# Designing an antibody Fv against lumazine synthase

An arginine on a helix of the target, bacterial 6,7-dimethyl-8-ribityllumazine synthase, met both chains of the starting antibody Fv through packing, hydrogen bonds and a salt bridge. All structures and binding changes described here were computed from models of the interface, not measured.

Target sequence: MAVSNLIQPRSRVFAGKRTFTIVASQFNAPYVQGLVNHLTEELRRLAPHGAITLHQVPGAFEIPVVVRELAAKKKADAIIAMAVILKGRTNHAEHLGRSVTDALQRIAVDHGVPVINTVLCLDNETQARERCLQDKINRGTEAARAAVEIASVMSELRRK

Starting design: VH: QVQLVQSGAEVKKPGSSVKVSCKASGYTFTDIAANWVRQAPGQGLEYLGIIYFRSGHTNYNEKFKGRVTITADKSTSTAYMELSSLRSEDTAVYYCARLFSVPKSIFSYAEVWGQGTMVTVSS VL: DVVMTQSPLSLPVTLGQPASISCRSSQSVDPNVITNGLYWFQQRPGQSPRRLIYQISNRDSGVPDRFSGSGSGTDFTLKISRVEAEDVGVYYCMQELGNHRTFGQGTKLEIK

Numbering is sequential along each chain. Binder residues are labelled heavy or light, and all others belong to the target. That arginine, R44, paired with light E96, while heavy R54 formed salt bridges with E41 and D135. CDR-L1 lay against the strand at I52, and CDR-H3 reached Q33, N37 and Q56. Each variant was made from the incumbent, the best design so far.

Variant 1. When heavy I106->L and light I34->W were introduced, the predicted complex was far weaker. Light I34 had packed against T40 and I52 and shared a backbone hydrogen bond with I52, whereas heavy I106 only grazed the target. Tryptophan may have crowded the strand, but no reliable pose emerged to show it.

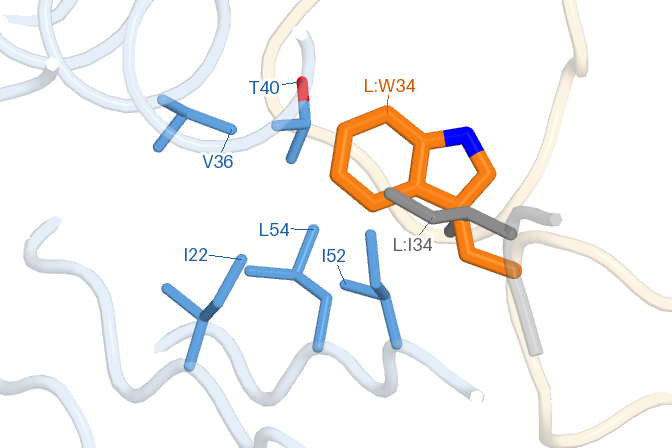
Light I34->W is shown near T40, I52 and L54, with the old side chain gray, the new one orange and target residues blue. Dashes in these pictures mark polar contacts in a single prediction; the text counts only contacts that most of the models share.

Variant 2. Predicted binding by the variant with heavy I32->V, heavy Y52->E, light I34->P and light N99->S trailed the incumbent's badly. Its placement was uncertain, so chemistry offered only suspects. Proline cannot donate a backbone hydrogen bond to a neighbouring strand, and glutamate put a negative charge where heavy Y52 had rested on E41.

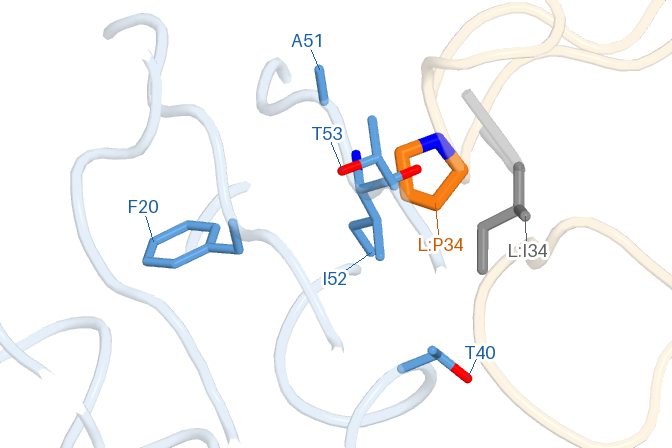
Light I34->P is shown near T40, A51 and I52, with the variant laid onto the earlier design's pose.

Variant 3. The variant with heavy I32->T, heavy Y52->K, heavy F100->Q and light V33->Y was expected to bind far less tightly than the incumbent. The mutations replaced side chains that had packed against N37, E41, R44, A51 and T53. Without a trustworthy pose, the cause remained unresolved.

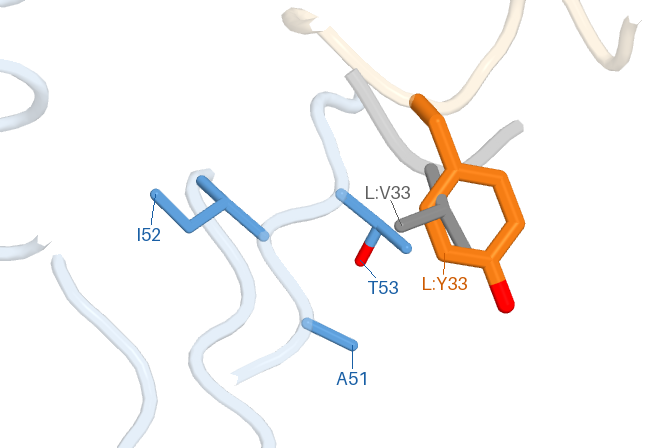
Light V33->Y is shown beside A51, I52 and T53.

Variant 4. The binder was modified through heavy H57->Y, and its predicted affinity rose. Both rings lay against R45, but the larger tyrosine may have offered the arginine a better surface. Elsewhere in CDR-H2, heavy Y52 gained a hydrogen bond to R44, and heavy S55 bonded to E41. This variant became the incumbent.

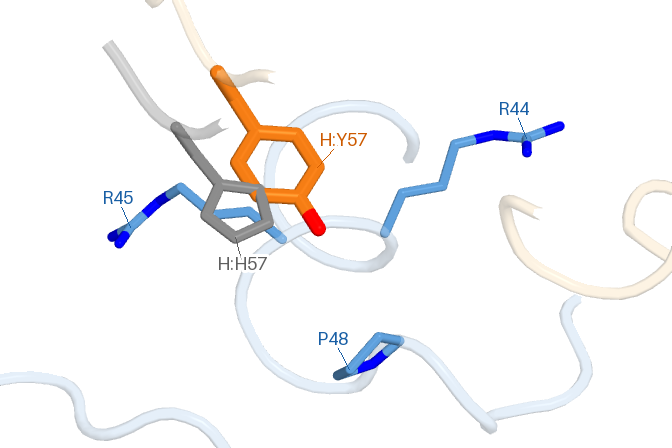
Heavy H57->Y is shown with R44, R45 and P48.

Variant 5. With heavy Y57->R, heavy S108->T, light I34->Q and light G98->R, the modelled binder appeared to bind much less tightly. No dependable pose resulted. Heavy Y57 had touched R45 and the backbone of light G98 had bonded to R44, so the new arginines may have met repulsion. Light I34 also gave up its hydrophobic side chain beside I52.

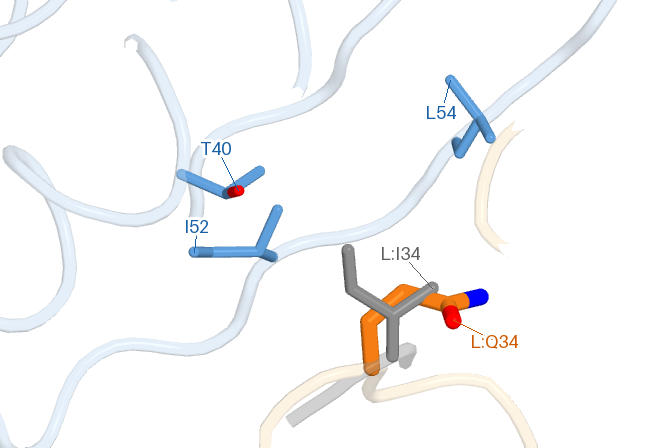
Light I34->Q is shown near T40, I52 and L54.

Variant 6. The computed verdict on heavy D31->N, heavy I32->L, light N32->D and light T35->N was improved binding. Light T35 had packed against R44 and I52, whereas the asparagine hydrogen-bonded to the backbone of G50 and I52, as suits an amide at a strand edge. Heavy L32 lost the isoleucine's contact with N37, while heavy F107 gained packing on A24 and V32. Credit could not be divided, and all four mutations were carried forward.

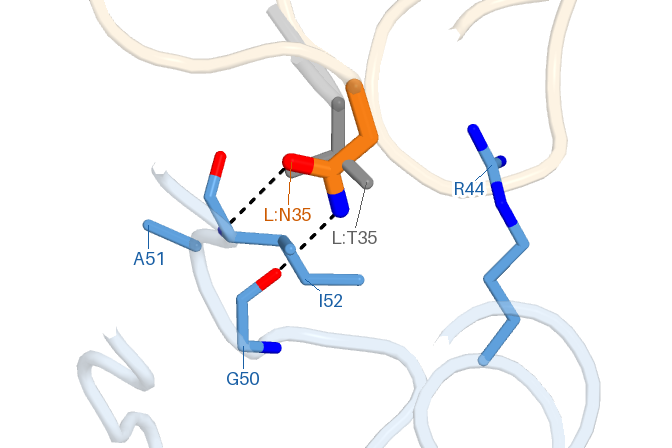
Light T35->N is shown with R44, G50, A51 and I52.

Variant 7. When heavy V102->K and heavy F107->I were introduced into CDR-H3, the predicted complex was much weaker. The phenylalanine had spanned A24, V32, Q33 and Q56, but isoleucine reached only Q33, suggesting that this patch favored a broad ring. The lysine made no lasting contact.

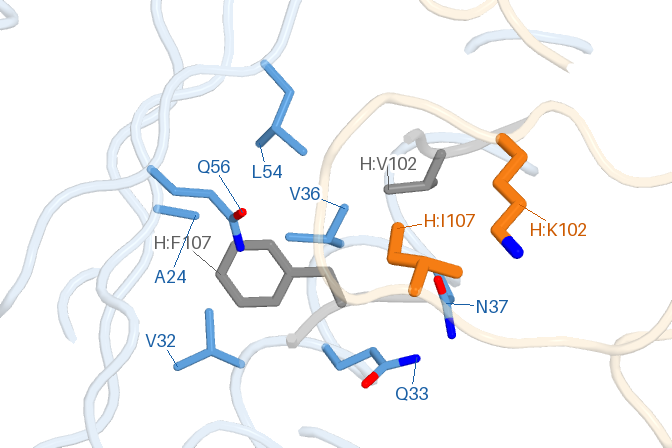
Heavy F107->I and heavy V102->K are shown among A24, V32, Q33, N37, L54 and Q56.

Variant 8. Predicted binding with heavy V102->K alone trailed the incumbent's. Valine had brushed N37 and L54, while lysine found no steady partner, perhaps because a charge was unwelcome near the leucine. The loss was smaller than in variant 7, implying that heavy F107->I had added its own cost there.

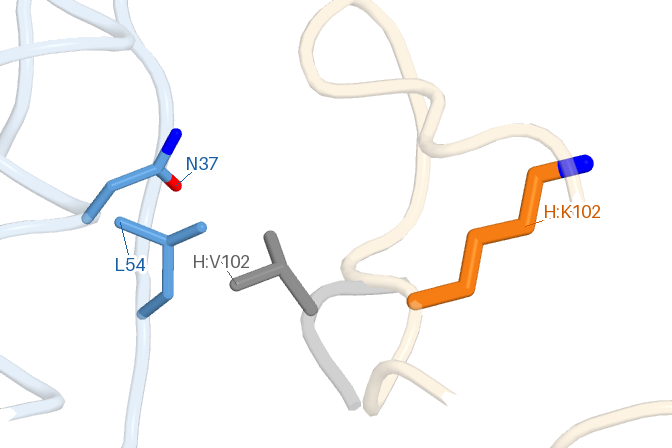
Heavy V102->K is shown near N37 and L54.

Variant 9. The heavy P103->A variant was expected to bind about as well as the incumbent, and was not kept. Proline had only skimmed L54, and alanine made no steady contact. Heavy F29 lost its packing on R129, as in the previous two variants, so that contact probably mattered little.

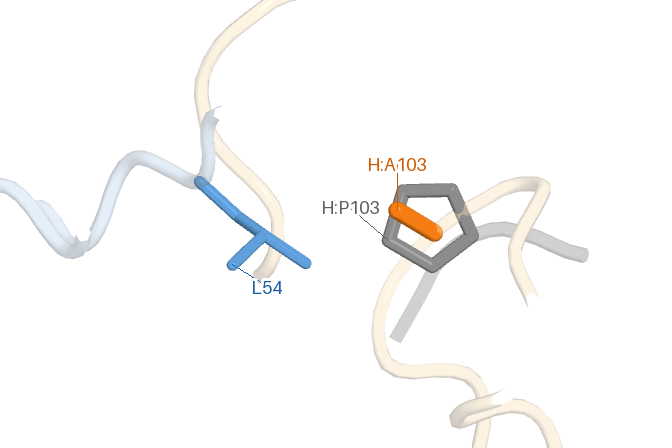
Heavy P103->A is shown beside L54.

Variant 10. CDR-H2 was modified through heavy Y52->F and heavy F53->P, and predicted affinity rose. The tyrosine had by then packed only on E41, whereas phenylalanine covered E41 and R44. Heavy position 53 made no steady contact before or after, but proline may have reshaped the loop, since heavy R54 gained a hydrogen bond to N37. The backbone of heavy N31 did likewise. Both mutations entered the incumbent, their effects unseparated.

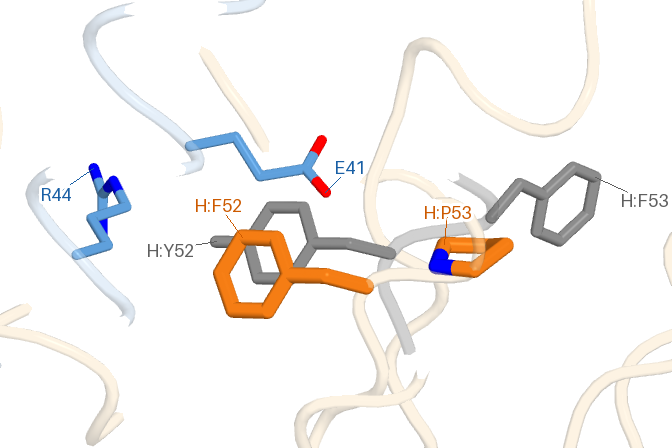
Heavy Y52->F and heavy F53->P are shown with E41 and R44.

Variant 11. With light D32->Q, the modelled binder appeared to bind about as tightly. Both side chains merely brushed I52, T53 and L54, so the negative charge at this CDR-L1 position seemed dispensable. The incumbent stayed.

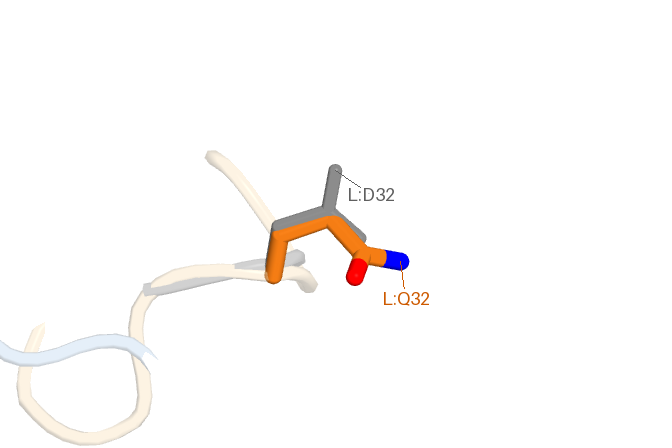
Light D32->Q is shown with no target residue close enough to draw.

Variant 12. The computed verdict on heavy F52->N and light D32->I was sharply reduced binding. Asparagine hydrogen-bonded to E41 but gave up the ring's packing on R44, and heavy R54 lost its salt bridge to E41 and its bond to N37. Light I32 gained packing on T53 and H55. The disturbance in CDR-H2 seemed the likelier cause, although neither mutation was tested alone.

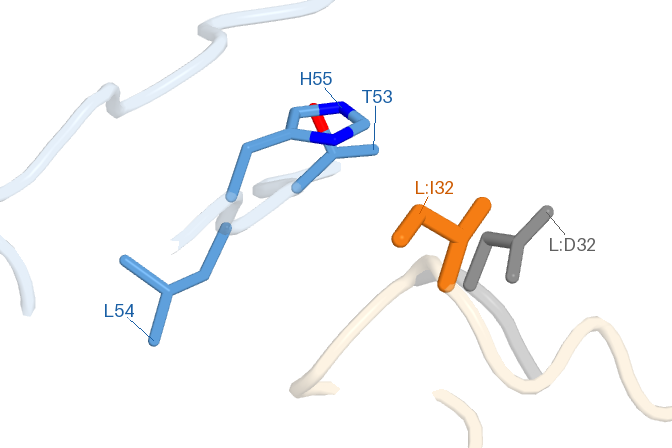
Light D32->I is shown near T53, L54 and H55.

Variant 13. When heavy L32->R and heavy V102->I were introduced, the predicted complex was about as tight as before. Arginine, like leucine, scarcely reached N37. Isoleucine turned a glancing contact with L54 into real packing, yet the pair brought no net gain and was not kept.

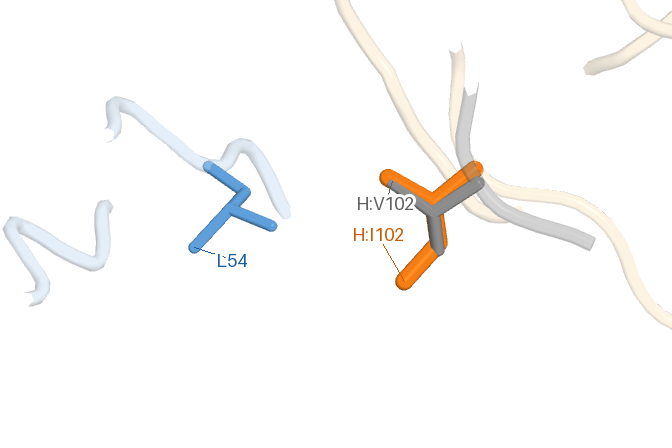
Heavy V102->I is shown beside L54.

Variant 14. Predicted binding by the heavy S105->D variant resembled that of the incumbent, which remained in place. Serine had lightly touched L54 and Q56, and aspartate grazed only Q56. This peripheral position apparently tolerated a charge, despite some shifts in neighbouring CDR-H3 contacts.

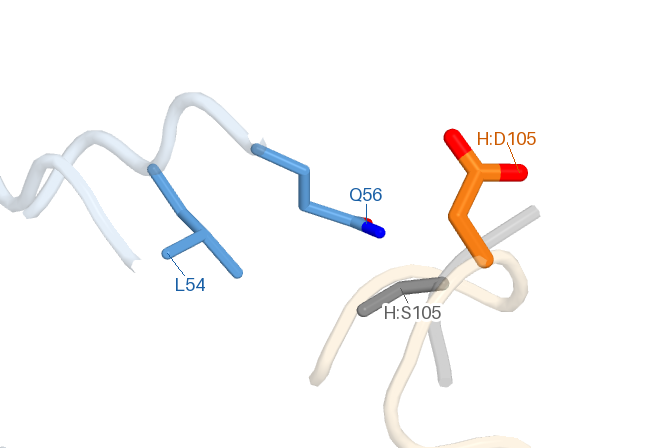
Heavy S105->D is shown with L54 and Q56.

Variant 15. The variant with heavy R54->M, heavy F107->S, heavy S108->M and heavy Y109->W was expected to bind less tightly than the incumbent. Heavy M54 still packed on H38 and E41 but could not form the salt bridges, and heavy S107 left the phenylalanine's patch uncovered. Heavy M108 lost a backbone bond to Q33, while heavy W109 kept its packing there. New bonds from heavy S55 to E41 and a salt bridge from heavy K74 to D135 may have cushioned the losses.

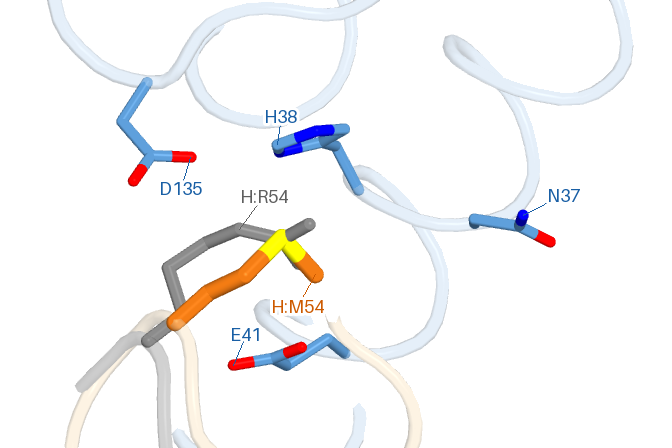
Heavy R54->M is shown among N37, H38, E41 and D135.

Variant 16. CDR-L3 was modified through light N99->Y, and predicted affinity fell steeply. The asparagine's hydrogen bond to the R44 backbone gave way to packing on P48, and light N35 lost its hold on I52. This single mutation suggested that a bulky ring could not replace a small, well-placed polar group here.

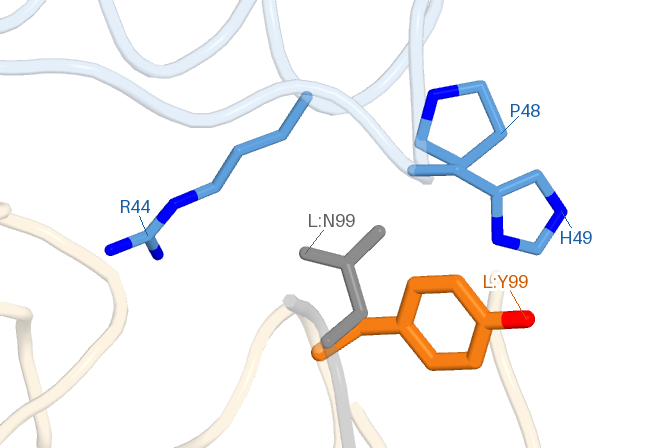
Light N99->Y is shown near R44, P48 and H49.

Variant 17. With heavy Y57->R and heavy I106->N, the modelled binder appeared to bind far less tightly. Arginine still packed on R45, but brought like charges together. Asparagine hydrogen-bonded to Q56 without the isoleucine's packing on Q26 and A29, and heavy R54 lost its bonds to N37 and H38. Either mutation could have been responsible.

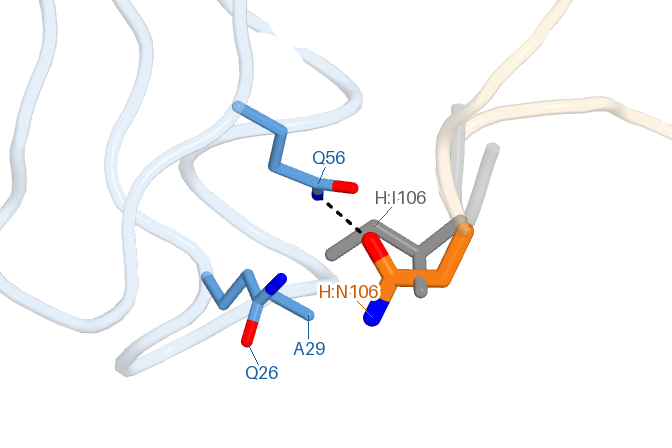
Heavy I106->N is shown with Q26, A29 and Q56.

The best design was variant 10, predicted to bind far better than the start. It carried D31->N, I32->L, Y52->F, F53->P and H57->Y in the heavy chain, and N32->D and T35->N in the light chain.

Final design: VH: QVQLVQSGAEVKKPGSSVKVSCKASGYTFTNLAANWVRQAPGQGLEYLGIIFPRSGYTNYNEKFKGRVTITADKSTSTAYMELSSLRSEDTAVYYCARLFSVPKSIFSYAEVWGQGTMVTVSS VL: DVVMTQSPLSLPVTLGQPASISCRSSQSVDPDVINNGLYWFQQRPGQSPRRLIYQISNRDSGVPDRFSGSGSGTDFTLKISRVEAEDVGVYYCMQELGNHRTFGQGTKLEIK

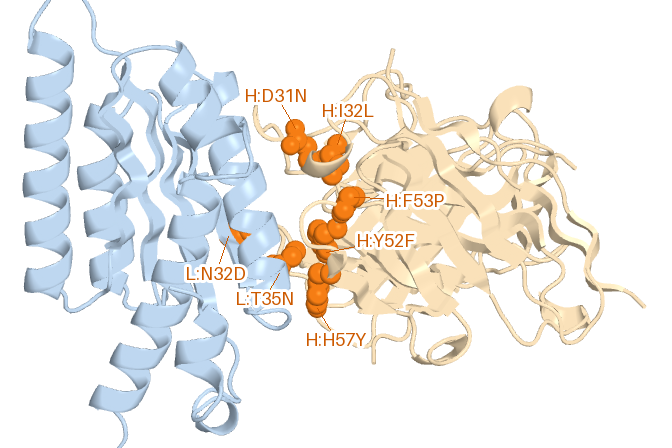
The whole final complex is shown with the target pale blue, the binder pale orange and side chains that differ from the start as orange spheres.

Along the target's helix, the predictions favored aromatic rings at heavy 52, against E41 and R44, and at heavy 57, against R45. They also favored keeping heavy R54 between the acids E41 and D135. Around R44, the best design retained the acidic light E96, the backbone bond of light G98 and the small amide of light N99. At the strand edge, it combined hydrophobic light I34 with hydrogen-bonding light N35. In CDR-H3, heavy F107 covered the patch around V32, V36 and L54, with aliphatic heavy I106 beside it.

The clearest things to avoid, each predicted from a single mutation, were tyrosine at light 99 and lysine at heavy 102. Evidence from combined mutations also argued, less firmly, against removing the rings at heavy 52 or heavy 107, replacing light I34, or placing arginine at heavy 57 next to R45.